Designing a minibinder against an Elusimicrobiota dephospho-CoA kinase

A tyrosine on a helix near the end of the target chain sat in the middle of this site, with greasy side chains on one side and a cluster of arginines and a lysine on the other. The target was dephospho-CoA kinase from an unclassified member of the Elusimicrobiota, possibly just one domain of it, and the binder was a helical protein of 88 residues. All structures and effects here came from computational assessment of the interface, with no experiments involved.

Target sequence: MIIGLTGGIASGKSLALREFSRCGARALALDDVARLQARRGGPAYHGIIKAFGPAVLDSSGEIDRSRLGRRVFASVSARRKLEKITHPVILREMRKQVCGRGGGPCVVDAPLLFEAGLQKEFDLTLLVAAGCGLQLSRLKRREGLSLVQARRRIAAQMPFSAKEKLADIVLRNKGSRKEFQRRIRQYYRALELIGA

Starting binder: METKRERYKMARREARESKELIEEEVEAFVEENPDASYDEIVEFVSKTVDRYLEILLKEYGKKNRNFRIILFALMRLVYLDIVDKYEN

Backbone model:
Amino acid sequence: MIIGLTGGIASGKSLALREFSRCGARALALDDVARLQARRGGPAYHGIIKAFGPAVLDSSGEIDRSRLGRRVFASVSARRKLEKITHPVILREMRKQVCGRGGGPCVVDAPLLFEAGLQKEFDLTLLVAAGCGLQLSRLKRREGLSLVQARRRIAAQMPFSAKEKLADIVLRNKGSRKEFQRRIRQYYRALELIGA
Amino acid sequence: METKRERYKMARREARESKELIEEEVEAFVEENPDASYDEIVEFVSKTVDRYLEILLKEYGKKNRNFRIILFALMRLVYLDIVDKYEN
Repeated sequence: MIIGLTGGIASGKSLALREFSRCGARALALDDVARLQARRGGPAYHGIIKAFGPAVLDSSGEIDRSRLGRRVFASVSARRKLEKITHPVILREMRKQVCGRGGGPCVVDAPLLFEAGLQKEFDLTLLVAAGCGLQLSRLKRREGLSLVQARRRIAAQMPFSAKEKLADIVLRNKGSRKEFQRRIRQYYRALELIGA
Repeated sequence: METKRERYKMARREARESKELIEEEVEAFVEENPDASYDEIVEFVSKTVDRYLEILLKEYGKKNRNFRIILFALMRLVYLDIVDKYEN
């Protein structure tokens, strides 16, 4: 069973992922998988260079994430072009790692799950939700953003109401770490039964 | 393998459809009972989820043990998702 985990910015997604792992879930970060596919010698490497040119390479010949990010940041068409190259190889590697060791649920950290239209690639999708105030507080405290910067970061995401309609389950982080962890354990017990 | 995936997909569809109906009933209960405590809402949700689960188990029969386990687990997730909306 492949479970997609996502959340709004500063929602507590990392806390949820850690608690699922403590319960016995296998954890996979989709961003780490993506990074490996774009490494020199990886299956996405040449396709990215063909699409965006050698200017995205650093001095070692590896794809520079900052340079690539700048090329795709302001262009929807460029982002889609990159996704067409990378998604097939990322998803293939994701499925391979899930089919690997052990049974039980695999929780895949997928930050842009809904924005990238990946929900059908998972057996179940979980959305970590936090109130706007909690998100703002965490962005200011942990990232040093001004209130204006934090609000812009939140506003740049797909609206929460749209994500809530797409997600199978909403994991609500109401501020209490202990209560959120307890709920994660309750959800995991049910998920484990589905995978049994 | 295909049979297990088909059972999961069917159970997931049933749980999703039931969740929509259960949410409507819970919203109506809360509107009619604005002073209801969290415990009273939880009791209503629990009874309503159990009723829908029993209907589904009767409809699909009790012969398929794996389908019943999957459906039970999915309906447990539905219960948790709904009650979480009303906890402060």

That tyrosine was the target's Y187. The binder's third helix lay across it, while the first helix reached the target's loops around D123 and D168. Each trial put one mutation into the template, meaning the best design so far, and was compared with that template.

The first trial, L77->F, sent computed binding sharply down. The binder's L77 had rested against Y187 and A190 of the target, and with phenylalanine there the complex could not be modelled reliably. Both side chains are hydrophobic, so the likely problem was shape, with a rigid ring too bulky for the space that leucine filled.

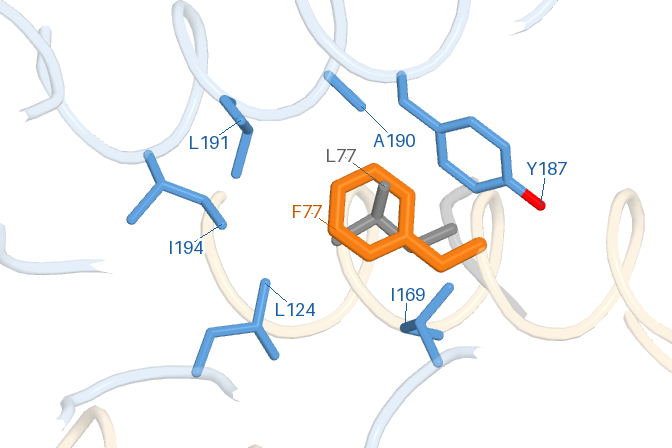
L77->F near the target's I169, Y187, A190 and L191, with the old side chain gray, the new one orange and target residues blue. Only one of the repeated predictions is pictured each time, with dashes for its possible hydrogen bonds; a bond that most other predictions lack is treated as absent in the text.

With L80->H, computed binding also fell a long way. The leucine had lain against the target's Q186 and Y187, and its backbone had hydrogen bonded to Y187. The variant gave no trustworthy binding mode to inspect, but a polar imidazole was probably a poor substitute for leucine's greasy surface.

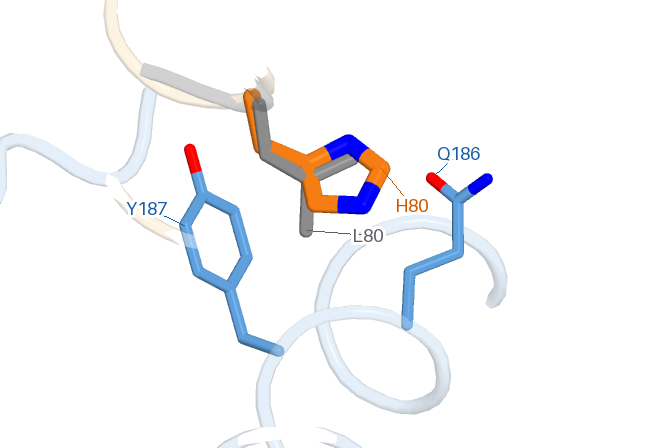
L80->H beside the target's Q186 and Y187, with the variant laid onto the earlier design's pose.

Y8->D, in the first helix, caused a steep drop in computed binding. The tyrosine had touched the target's M1, D123 and I194 and hydrogen bonded to the backbone of D123. The mutant had no dependable placement on the target. Aspartate lacks the ring and the reach, and it presumably set a negative charge near D123 as well.

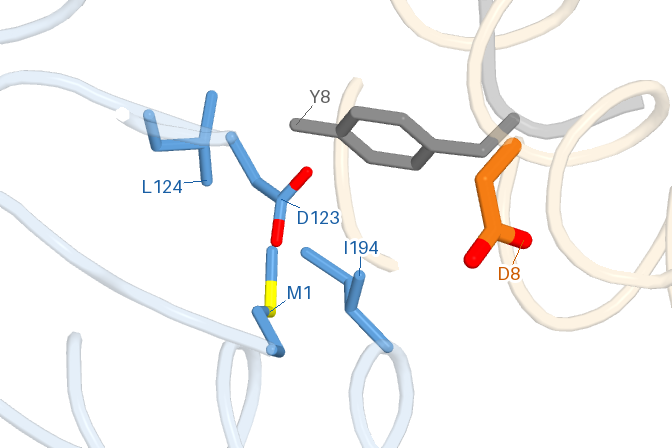
Y8->D with the target's M1, D123, L124 and I194.

Computed binding went far down for D81->L. The binder's aspartate had hydrogen bonded to the backbone of V170, on a target strand, while its own backbone bonded to Y187. Leucine cannot make a side-chain hydrogen bond, which may be why the model no longer settled on a convincing complex.

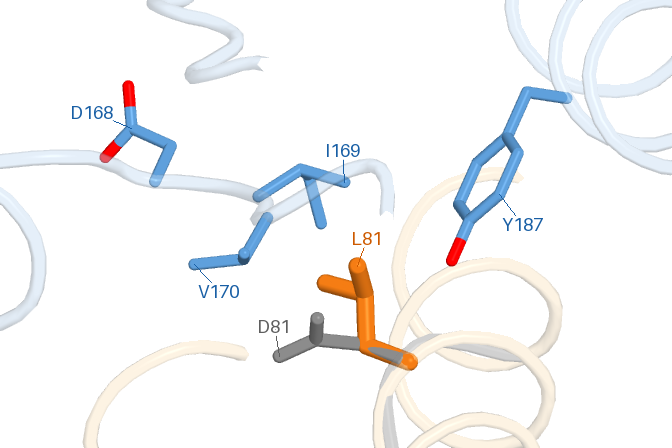
D81->L near the target's D168, I169, V170 and Y187, with the variant laid onto the earlier design's pose.

The trial of D84->V lowered computed binding severely. D84 had sat among the target's positive charges, forming salt bridges with R172, K174 and R183 and hydrogen bonding to the backbone of R172. No reliable arrangement emerged with valine, which gave up the charge and was probably too short to offer much in exchange. Its branching close to the backbone also suits helices poorly.

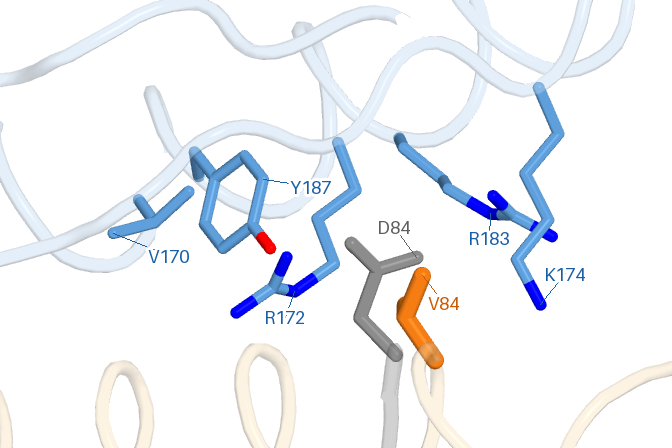
D84->V among the target's V170, R172, K174, R183 and Y187.

D84->L brought computed binding down too, though less drastically. Leucine kept the backbone hydrogen bond to the target's K174 and leaned on R183 and Y187, but the aspartate's salt bridges were gone. The binder's L80 and D81 also lost their backbone bonds to Y187, and its E87 lost a salt bridge to R182. The new packing, including some by D81 and K85, apparently did not cover those losses.

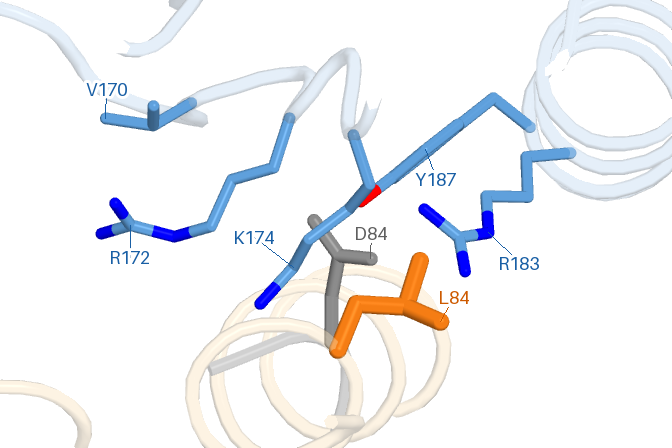
D84->L with the target's R172, K174, R183 and Y187.

For A73->V, computed binding dropped heavily. This alanine on the third helix had nestled against the target's L193 and I194. Valine adds only two methyl groups, yet the binder could no longer be placed with any certainty, suggesting that the helices met too closely here to admit them.

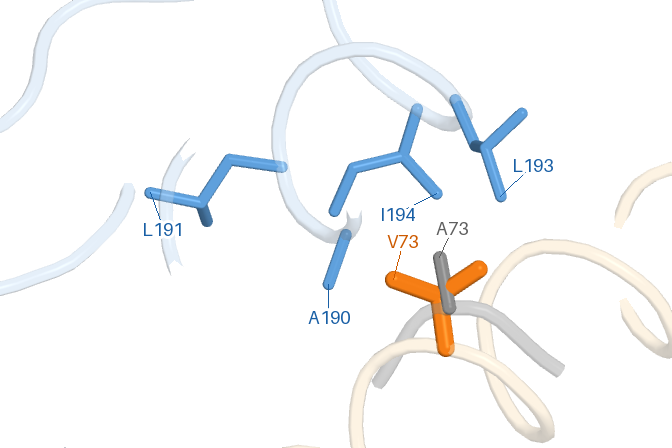
A73->V facing the target's A190, L191, L193 and I194.

Y8->E took computed binding far below the template's and left no credible complex. Glutamate reaches further than aspartate, but it still could not be expected to replace a ring lying against the target's M1 and I194. With both acids faring so badly, the loss of the ring, repulsion from D123, or both could have been responsible.

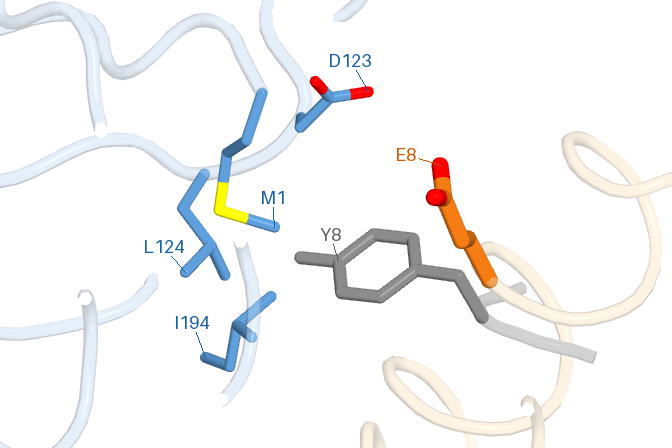
Y8->E near the target's M1, D123, L124 and I194.

A large fall in computed binding followed A73->L. The alanine's close fit against the target's L193 and I194 again gave way to an uncertain placement. Leucine is comfortable in helices, so size was the simplest explanation covering both it and valine. Even a hydrophobic surface may have no room for a larger hydrophobic partner.

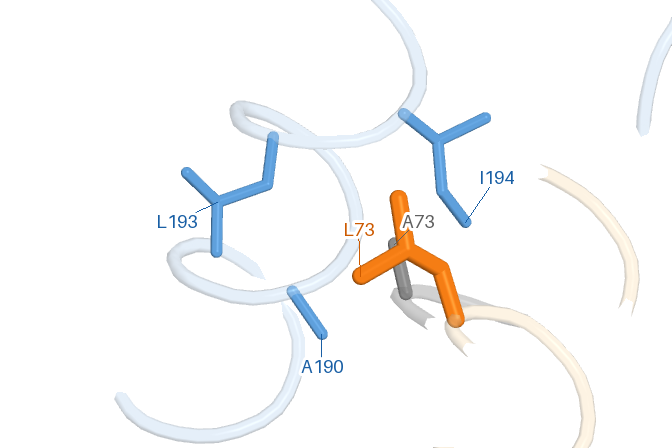
A73->L beside the target's A190, L193 and I194.

With D84->F, computed binding went up. The aspartate's salt bridges disappeared, as did the binder's L80 backbone bond to Y187, but the ring lay against the target's R183, Q186 and Y187 and the backbone bond to K174 survived. On the first helix, the binder's R16 gained hydrogen bonds to the target backbone at K165, L166 and A167. A flat ring can cover an arginine side chain and meet a tyrosine more broadly than valine or leucine can, which plausibly repaid the lost charge. This variant became the template.

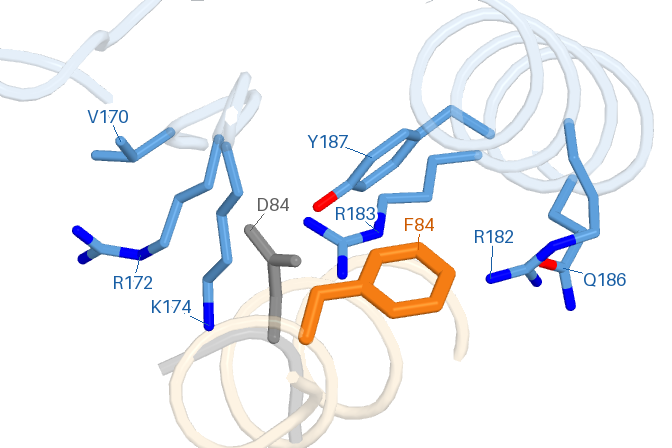
D84->F among the target's R172, K174, R183, Q186 and Y187.

K85->E made computed binding go down. The binder's lysine had lain against the target's R172 despite their like charges. Glutamate kept that packing and the backbone bond to K174, and it added a salt bridge to R172, which looked like an improvement on paper. The binder's E87 did stop packing against R183, but the contacts did not really account for the decline.

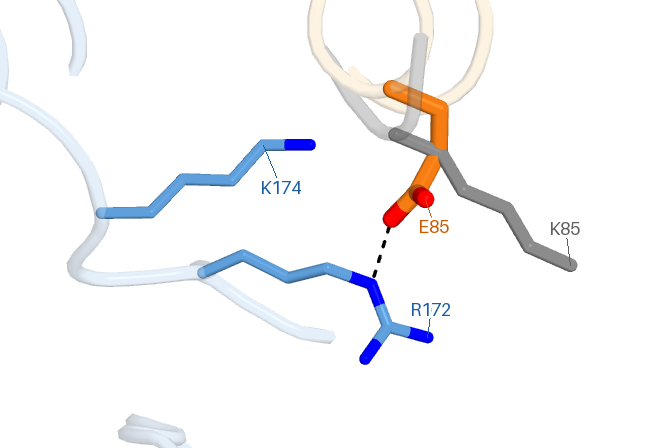
K85->E next to the target's R172 and K174.

Computed binding declined with F84->W. Tryptophan still touched the target's R183 and Y187 and kept the backbone bond to K174, but it missed Q186. Nearby, the binder's D81 lost its hydrogen bond and packing with V170, and its L77 lost touch with L191. The larger ring may have nudged the helix out of its seat, so phenylalanine stayed.

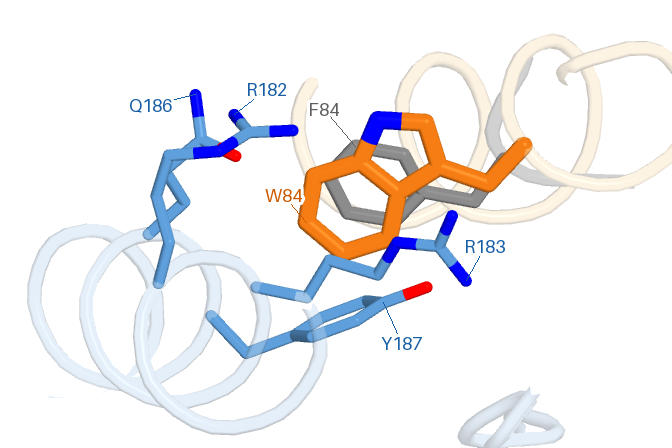
F84->W with the target's R182, R183, Q186 and Y187.

E23->I raised computed binding. Neither side chain at this first-helix position made lasting contact with the target. Elsewhere, the binder's R12 came to rest against the target's D123, L74 reached L124, and D81 formed a salt bridge with R172. Any effect was presumably indirect, perhaps through how the binder's own helices sat together. The mutation was carried forward alongside F84.

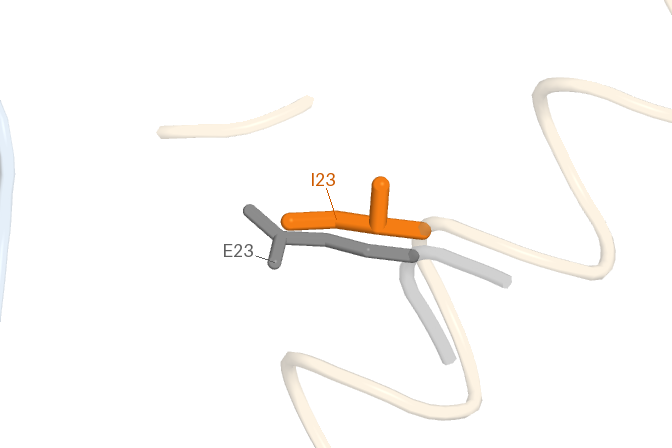
E23->I on the binder, with no target residue close enough to be drawn.

Computed binding rose with E87->D, in the binder's tail. Glutamate had formed salt bridges with the target's R182 and R183, whereas the shorter aspartate paired with K174 and R183 and kept the backbone bond to K174. There were costs: D87 sat near the target's negative E179, the binder's F72 and L74 lost contact with L193 and L124 respectively, and F84 lost its backbone bond to K174. The shorter reach perhaps placed the charge better, and D87 joined the template.

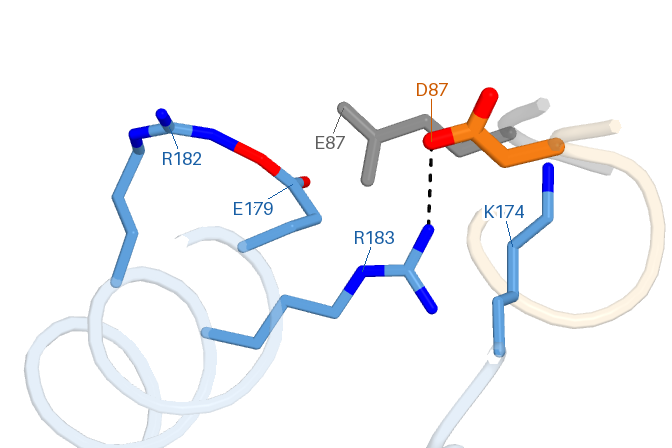
E87->D among the target's K174, E179, R182 and R183.

The next trial, D87->Q, reduced computed binding. Glutamine retained the backbone bond to the target's K174 and hydrogen bonded to R183, but it could not form salt bridges. The binder's Y8 also lost its bond to the D123 backbone, while K4, F72 and L74 picked up contacts. The charge seemed to be worth more than relief from the nearby E179.

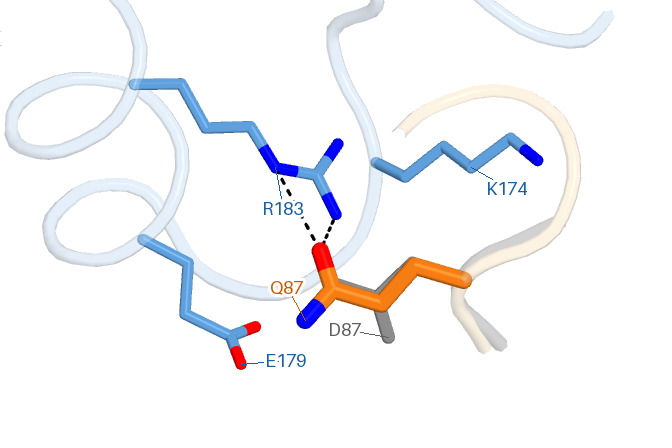
D87->Q with the target's K174, E179 and R183.

E2->M left computed binding essentially unchanged. This position at the binder's N-terminus had no persistent contact with the target as either glutamate or methionine, so a neutral result was unsurprising. The template kept E2.

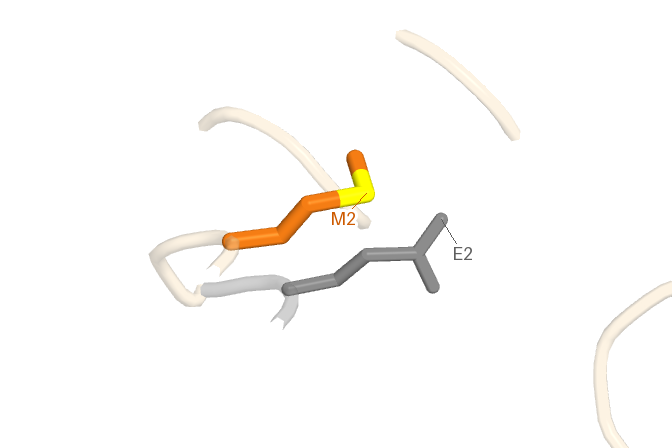
E2->M on the binder, with no target residue near enough to show.

With K63->Y, computed binding went down. Neither residue in this binder loop engaged the target consistently. However, the binder's D81 lost its salt bridge and backbone bond to the target's R172 while gaining contact with I169, and F84 came away from R172. That looser hold might explain the drop, though how the loop mutation produced it was unclear.

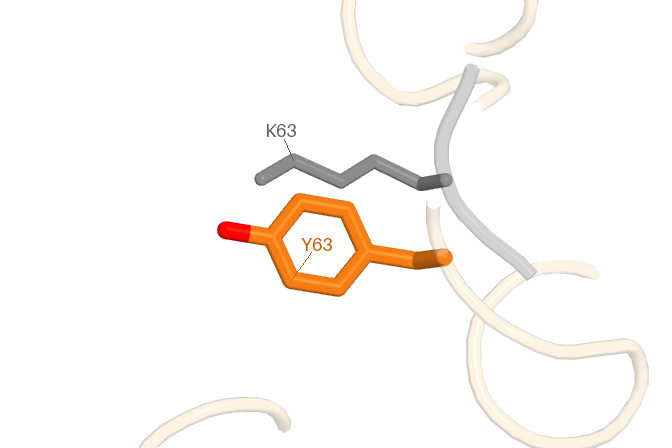
K63->Y in a binder loop, with no target residue within drawing range.

F84->M cut computed binding sharply. In this template the ring lay against the target's R172, R183 and Y187. Methionine kept the arginine contacts and made a backbone bond to K174, but it no longer reached Y187. The binder's R16, L77 and D81 also lost contacts with A167, L191 and R172, respectively. A flexible chain seemed unable to stand in for the flat ring, and hydrophobicity alone was evidently not enough here.

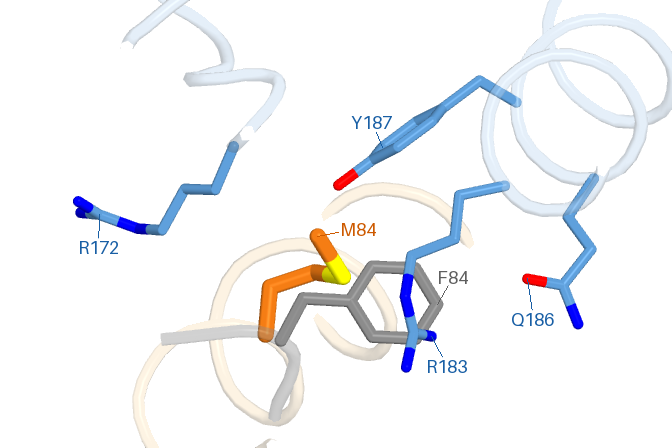
F84->M with the target's R172, R183, Q186 and Y187.

The best design overall carried E23->I/D84->F/E87->D. Its computed binding was far above that of the starting binder, and its interface was modelled with confidence.

Final binder: METKRERYKMARREARESKELIIEEVEAFVEENPDASYDEIVEFVSKTVDRYLEILLKEYGKKNRNFRIILFALMRLVYLDIVFKYDN

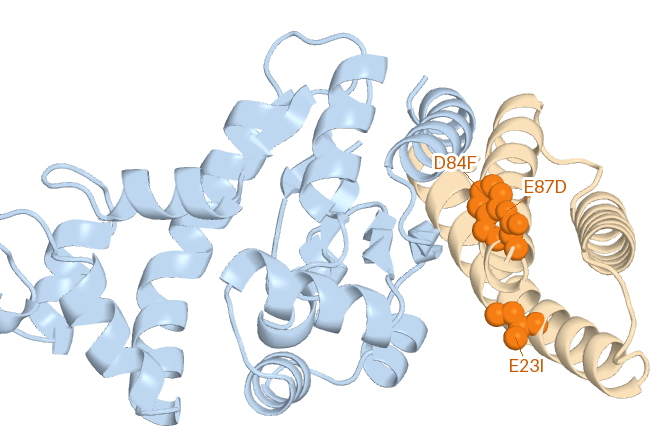
The whole final complex, with the target pale blue, the binder pale orange and the side chains that differ from the start as orange spheres.

The predictions favored a closely fitted hydrophobic face on the binder's third helix. That meant a small A73 against the target's L193 and I194, L77 among I169, Y187, A190 and L191, and L80 against Q186 and Y187. At binder position 84 they preferred phenylalanine, lying against R172, R183 and Y187, to aspartate, the aliphatic residues tried, methionine or the larger tryptophan.

Around that face, the predictions favored acids at specific places: D81 for the target's V170 backbone and R172, and the short D87 for K174 and R183. On the first helix they preferred the ring of Y8 against M1, D123 and I194. The binder's R5, R12, R16 and K19 added polar contacts around the target's D123 and D168, although they were never varied, and I23 helped without touching the target.

The changes to avoid, on these predictions, were extra bulk at binder positions 73 and 77, histidine at 80, an acid at 8, tyrosine at 63, and the loss of the charge at 81 or 87. Matching charges was no guarantee either, since glutamate at 85 gained a salt bridge and still lowered computed binding.